# Designing a minibinder for a charged surface of YwnH

The site on the putative phosphinothricin acetyltransferase YwnH poses a problem of polar recognition. Arginines lie among acidic residues, amides and glycines, with little hydrophobic surface, so a binder must compete with water while accommodating charges of both signs. Every structure and binding outcome described here comes from computation, with no experimental measurement behind it.

Target sequence: MTQITVRPGGEGDLRQTLDLLNEIIAIGGTTAITKPLTRKDLGGWLMADPGKAIWHIAEDSDGNLLGFQWIGPWGDLPPEACEIGTFVKSGRTGLGIGSKLFEATKPAARGMGYNWIDAEIRADNTSGLAYYQSRGFEQYKRKENITLDDGSIVAKCVKRFNL

Starting binder sequence: MSPKEALELAISILKKHKAGELPPYSKETYRKIADIARNFEAKYDEEGDNELYELAHQLKKLAVSNANQ

The predicted pose of the binder on its target:
Amino acid sequence: MTQITVRPGGEGDLRQTLDLLNEIIAIGGTTAITKPLTRKDLGGWLMADPGKAIWHIAEDSDGNLLGFQWIGPWGDLPPEACEIGTFVKSGRTGLGIGSKLFEATKPAARGMGYNWIDAEIRADNTSGLAYYQSRGFEQYKRKENITLDDGSIVAKCVKRFNL
Amino acid sequence: MSPKEALELAISILKKHKAGELPPYSKETYRKIADIARNFEAKYDEEGDNELYELAHQLKKLAVSNANQ
Repeated sequence: MTQITVRPGGEGDLRQTLDLLNEIIAIGGTTAITKPLTRKDLGGWLMADPGKAIWHIAEDSDGNLLGFQWIGPWGDLPPEACEIGTFVKSGRTGLGIGSKLFEATKPAARGMGYNWIDAEIRADNTSGLAYYQSRGFEQYKRKENITLDDGSIVAKCVKRFNL
Repeated sequence: MSPKEALELAISILKKHKAGELPPYSKETYRKIADIARNFEAKYDEEGDNELYELAHQLKKLAVSNANQ
């Protein structure tokens, strides 16, 4: 019944995207982000590097935001790699939203000239680990003793997808 | 006409389209309206005008819904 449409995100999408992200942060237990972002933080993250970063949103047939996915330069990654973040509205994770987002993100990453995509996933985020494995990401590293902004300590599984 | 009045009028018209009370536009026209509404969402969000933002957002959703009807 519900048709899912994916398109690149823009400035007009920032407020709804921020609300979704901060809802996910408040629930906790998935993202390594533990404190809410401001609109300025989100815009500065998602839109800072045109040509090297892009984000896509998923909407239902009524224009309600269902999720988003971002890629771009991150941390100490080499220039041929991008990082990925995937965020799906709670209660909507079984509807193929993440898969449709990746169907748009993968060719975009190739078009930007990236050779592979890096994903860092909290080791206790079982659904996130399953998602990236189902997309063909394979683990290549594990990071221990990562202190998050709320002071909690987690491990991260680090996976990659070769474009 | 003020920006508020213009957005309210557009919203009223698209509600009538959805209810079958007026002849519909083409799907392409609704998609163009959605694009225009997204530009207003961006503008009023940046300006901090929450009232006009919410109207632009409502217009965008109505346009998307009519396009997919």

The binder has three helices and meets the target with helices 2 and 3. Each variant carries one or two swaps and is compared with the baseline, the best design up to that point.

## Helices 2 and 3 along the target's helical face

The swap Y53S, in binder helix 3, is predicted to weaken binding. The tyrosine rests against target R15 and hydrogen-bonds to target Q16, whereas the serine variant cannot be placed reliably. Serine probably lacks the reach and surface to replace the ring.

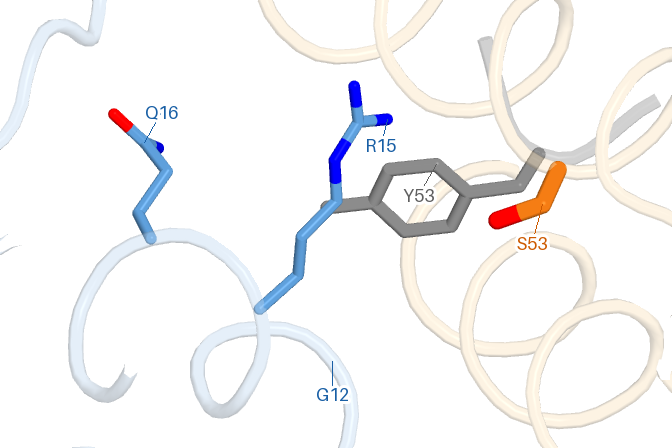
Y53S near target G12, R15 and Q16, with the old side chain gray, the new one orange and target residues blue. Dashes in these pictures mark polar contacts in a single prediction; the discussion ignores those that don't recur across predictions.

Combining D45W in helix 2 with V64K in helix 3 is computed to be unfavorable. Binder D45 forms salt bridges with target R15 and R39, and V64 lies against target loop residues D62 and G63. The variant has no dependable binding mode. Losing the carboxylate is a plausible cause, but the swaps cannot be separated.

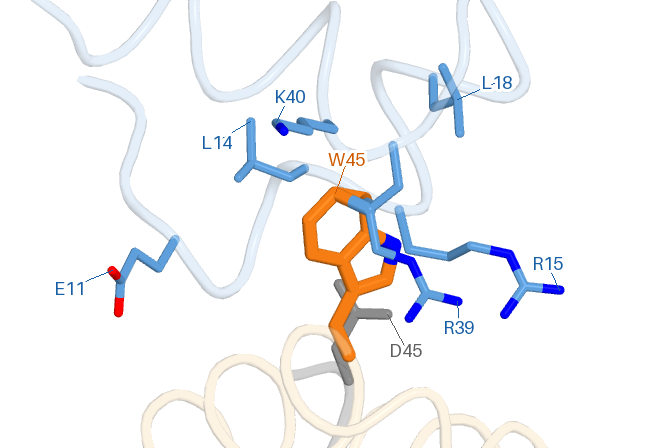
D45W among target residues including E11, R15 and R39.

N50E with H57G, both in helix 3, is predicted to weaken binding. In the baseline, N50 hydrogen-bonds to target R15 and H57 leans on target Q16. The variant's placement is uncertain. Glycine removes a side chain and tends to destabilize helices, which could mask any effect of the glutamate.

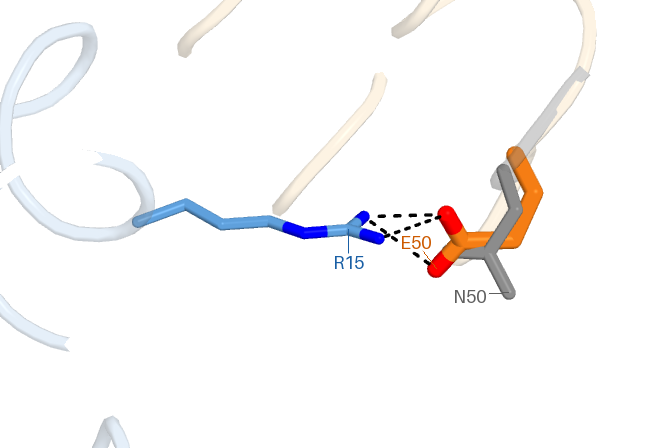
N50E beside target R15.

The pair Y53E and H57L is computed to be unfavorable. Both original side chains meet target Q16, Y53 also covers target R15, and no convincing complex emerges without them. Either replacement could be responsible.

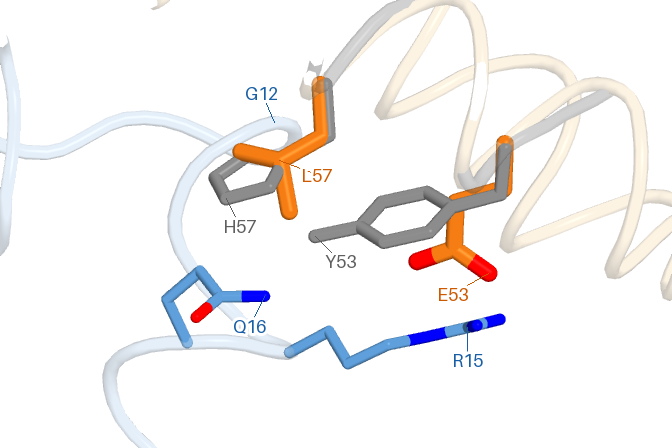
Y53E and H57L, laid onto the earlier design's pose, with target G12, R15 and Q16.

## Helix 3 opposite the target's strand residues

Together, I11V and K60Y are predicted to strengthen binding, and both enter the baseline. Binder position 11, in helix 1, makes no persistent target contact with either side chain. In helix 3, K60 forms a salt bridge with target E59 but sits close to the positive target R7. Y60 hydrogen-bonds to both and rests against E59.

A neutral hydroxyl that can donate and accept hydrogen bonds may suit this mixed pair better, although K60Y is not tested alone. Elsewhere, binder R38 loses its salt bridge to target E59, and binder E46 no longer lies near the like-charged target E11.

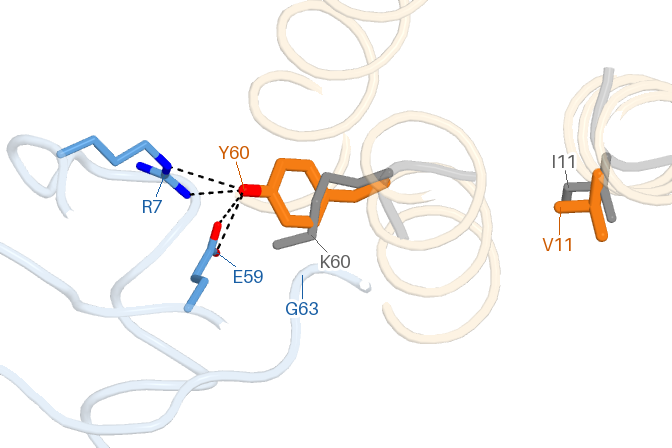
K60Y and I11V, with target R7, E59 and G63.

## The target's helical arginines and acidic loop

Y53R is computed to be unfavorable. The arginine still lies against target R15, but brings a like charge with it and lacks the tyrosine's hydrogen bond to target Q16. Binder N50 also loses its bond to R15, and binder E46 again approaches target E11. A new salt bridge from binder R38 to target D13 apparently does not compensate.

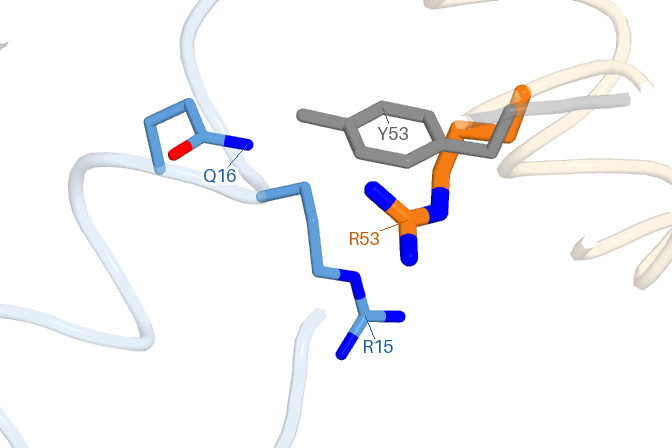
Y53R with target R15 and Q16.

A variant carrying E46Y and K61Y is predicted to weaken binding greatly. E46, in helix 2, only grazes target R39, while K61, in helix 3, touches target G63 and hydrogen-bonds to target N64. The variant gives no trustworthy arrangement, so the contacts cannot show which tyrosine is poorly tolerated.

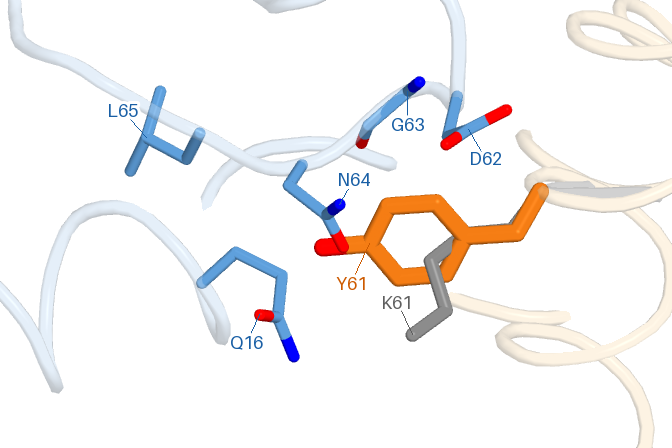
K61Y, laid onto the earlier design's pose, near target D62, G63 and N64.

E46D combined with Y53D is computed to be strongly unfavorable. The first swap shortens a side chain that scarcely reaches target R39, and the second removes the ring that meets target R15 and Q16. No reliable complex results. The other swaps at position 53 suggest that losing tyrosine contributes.

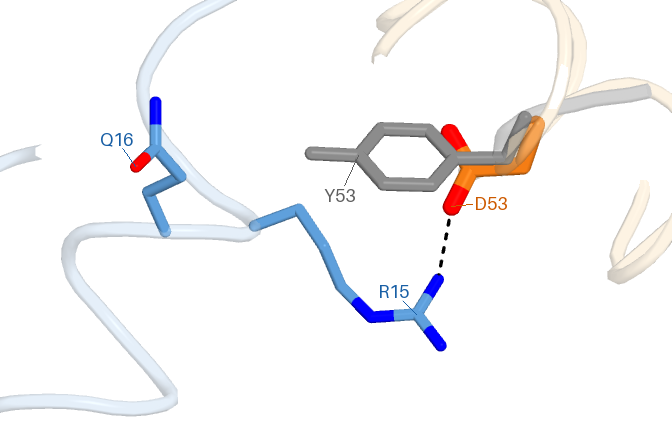
Y53D beside target R15 and Q16.

Near the end of helix 3, S65D is predicted to weaken binding sharply. The serine hydrogen-bonds to target D62, whereas the aspartate variant has no well-defined position on the target. Replacing a hydrogen-bond donor with a carboxylate beside an acidic loop probably introduces repulsion.

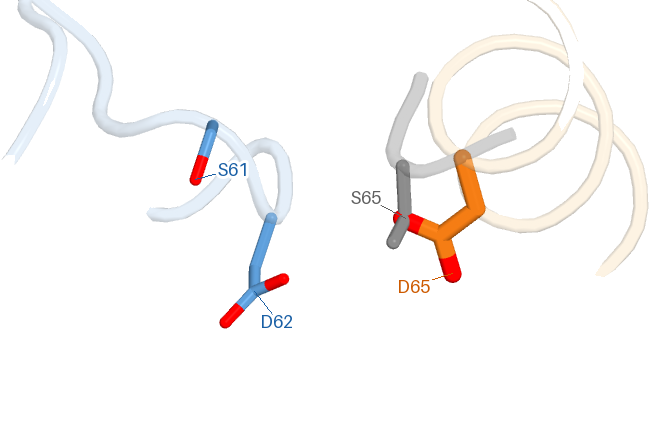
S65D next to target S61 and D62.

## Polar contacts along helix 3

Y60S is computed to be highly unfavorable. The tyrosine links target R7 and E59, but serine keeps no lasting target contact. The loss is large even though salt bridges appear from binder K18 to target D62 and from binder R38 to target E59. A hydroxyl alone seems insufficient without the ring's length and surface.

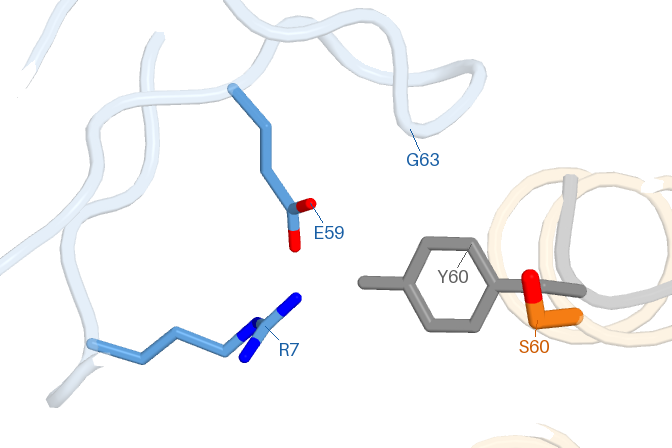
Y60S with target R7, E59 and G63.

N50D is predicted to strengthen binding and is carried forward. The hydrogen bond to target R15 becomes a salt bridge. Aspartate is nearly the same shape as asparagine, so it probably adds attraction with little rearrangement. The earlier N50E offers the same charge, but its longer chain and the accompanying H57G prevent a direct comparison.

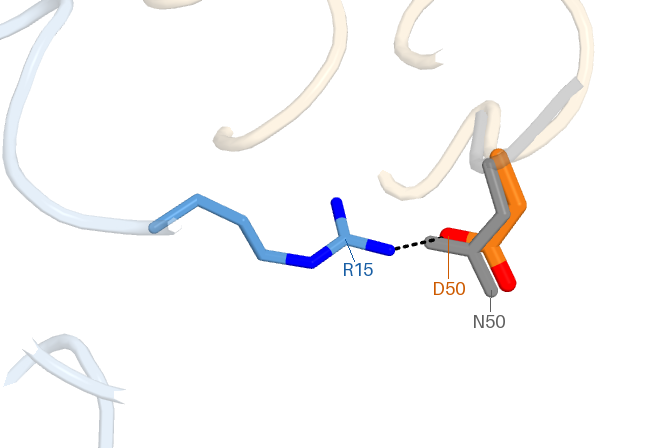
N50D beside target R15.

## Helix 2 and the start of helix 3

In helix 2, A42P is computed to be unfavorable. Alanine sits against target E11, while proline also touches target G12, as binder R38 now does. However, binder D50 loses its salt bridge to target R15. Proline may distort the helix enough to displace that pairing.

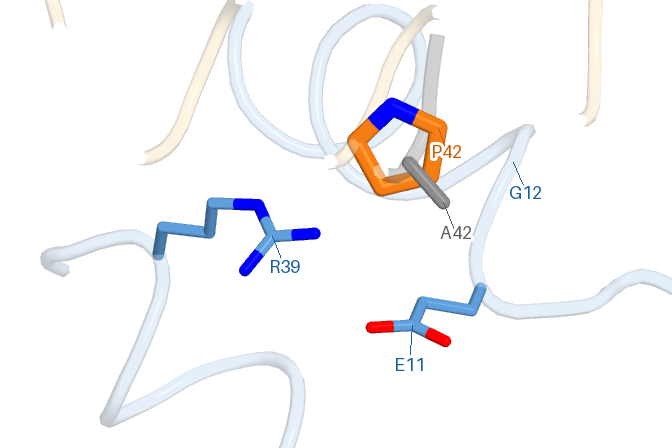
A42P with target E11, G12 and R39.

Making S2T and D50N together is predicted to weaken binding. Binder position 2, in a loop, has no stable target contact before or after. At position 50, the salt bridge to target R15 reverts to a hydrogen bond. This mirrors the isolated N50D result and points to the lost charge as the likely cause.

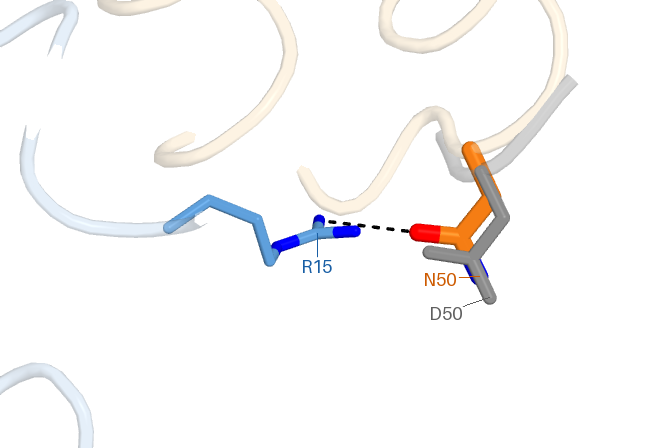
D50N beside target R15.

R38V, in helix 2, is computed to be very unfavorable. The arginine lies against target R7 despite their like charges. Valine instead meets target G12, and binder E41 settles against that glycine too. Arginines can stack through their flat guanidinium groups, so the long side chain may provide a contact that valine cannot.

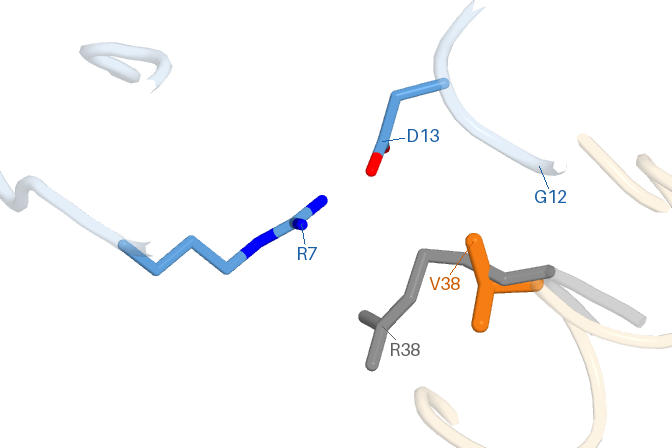
R38V with target R7, G12 and D13.

On its own, E46D is predicted to weaken binding. Glutamate and aspartate each only brush target R39, so the contacts do not explain the difference.

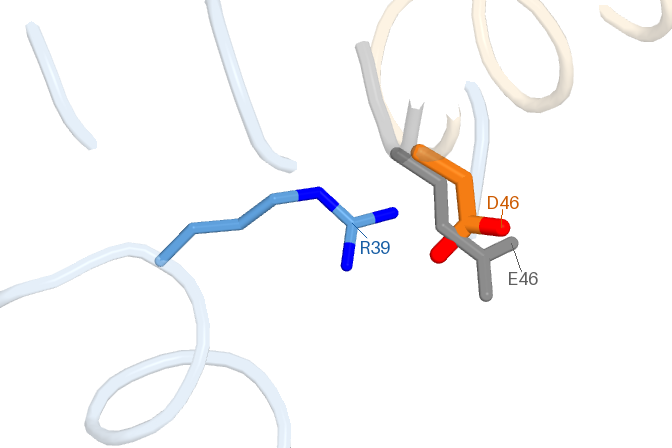
E46D near target R39.

The combination of L9K and E41M is computed to be favorable and becomes the baseline. Binder position 9, in helix 1, has no sustained target contact in either form, and position 41, in helix 2, just skims target G12 before and after. These contacts offer no explanation, and neither swap can be credited separately.

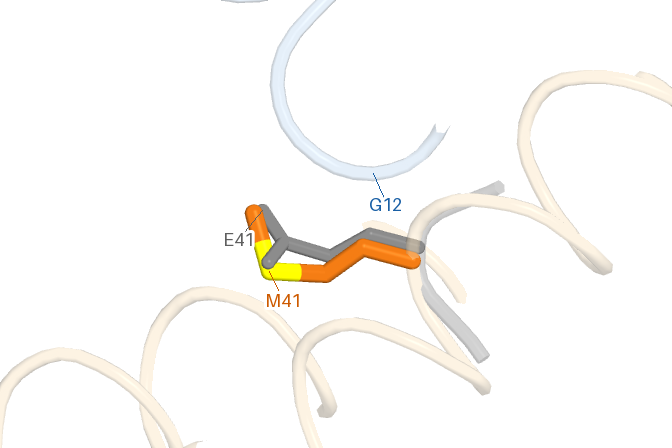
E41M near target G12.

## The complete interface

The best design overall carries L9K, I11V, E41M, N50D and K60Y. Together these swaps are predicted to strengthen binding greatly over the start, and the interface is modelled with confidence.

Final binder sequence: MSPKEALEKAVSILKKHKAGELPPYSKETYRKIADIARNFMAKYDEEGDDELYELAHQLYKLAVSNANQ

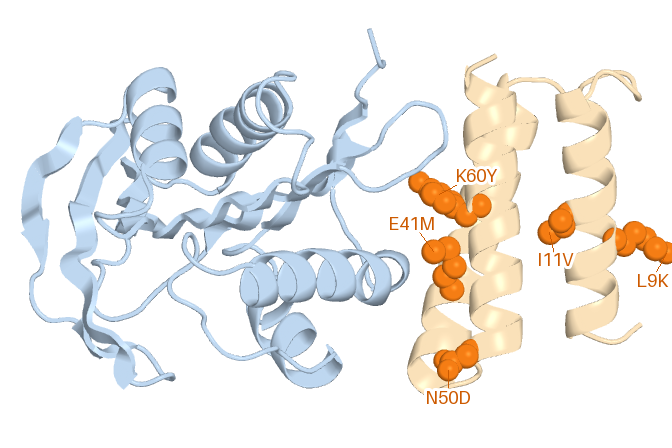
The final complex, with the target pale blue, the binder pale orange and side chains that differ from the start as orange spheres.

On the target's helical face, the predictions favor short acidic side chains: binder D50 pairs with target R15, and binder D45, never swapped alone, pairs with target R15 and R39. They also favor tyrosine at binder position 53, spanning target R15 and Q16, and at position 60, spanning target R7 and E59. Arginine at 38 and glutamate at 46 are preferred to the alternatives tried, although neither looks helpful from its contacts alone.

At the target's acidic loop, the predictions favor a small neutral donor, binder S65, against target D62. Binder K61, V64 and N68 also line that loop, and H57 meets target Q16, though their individual contributions are unresolved. The computed outcomes argue against an acid at 65, a positive charge at 53, proline at 42, and short side chains at 38, 53 or 60.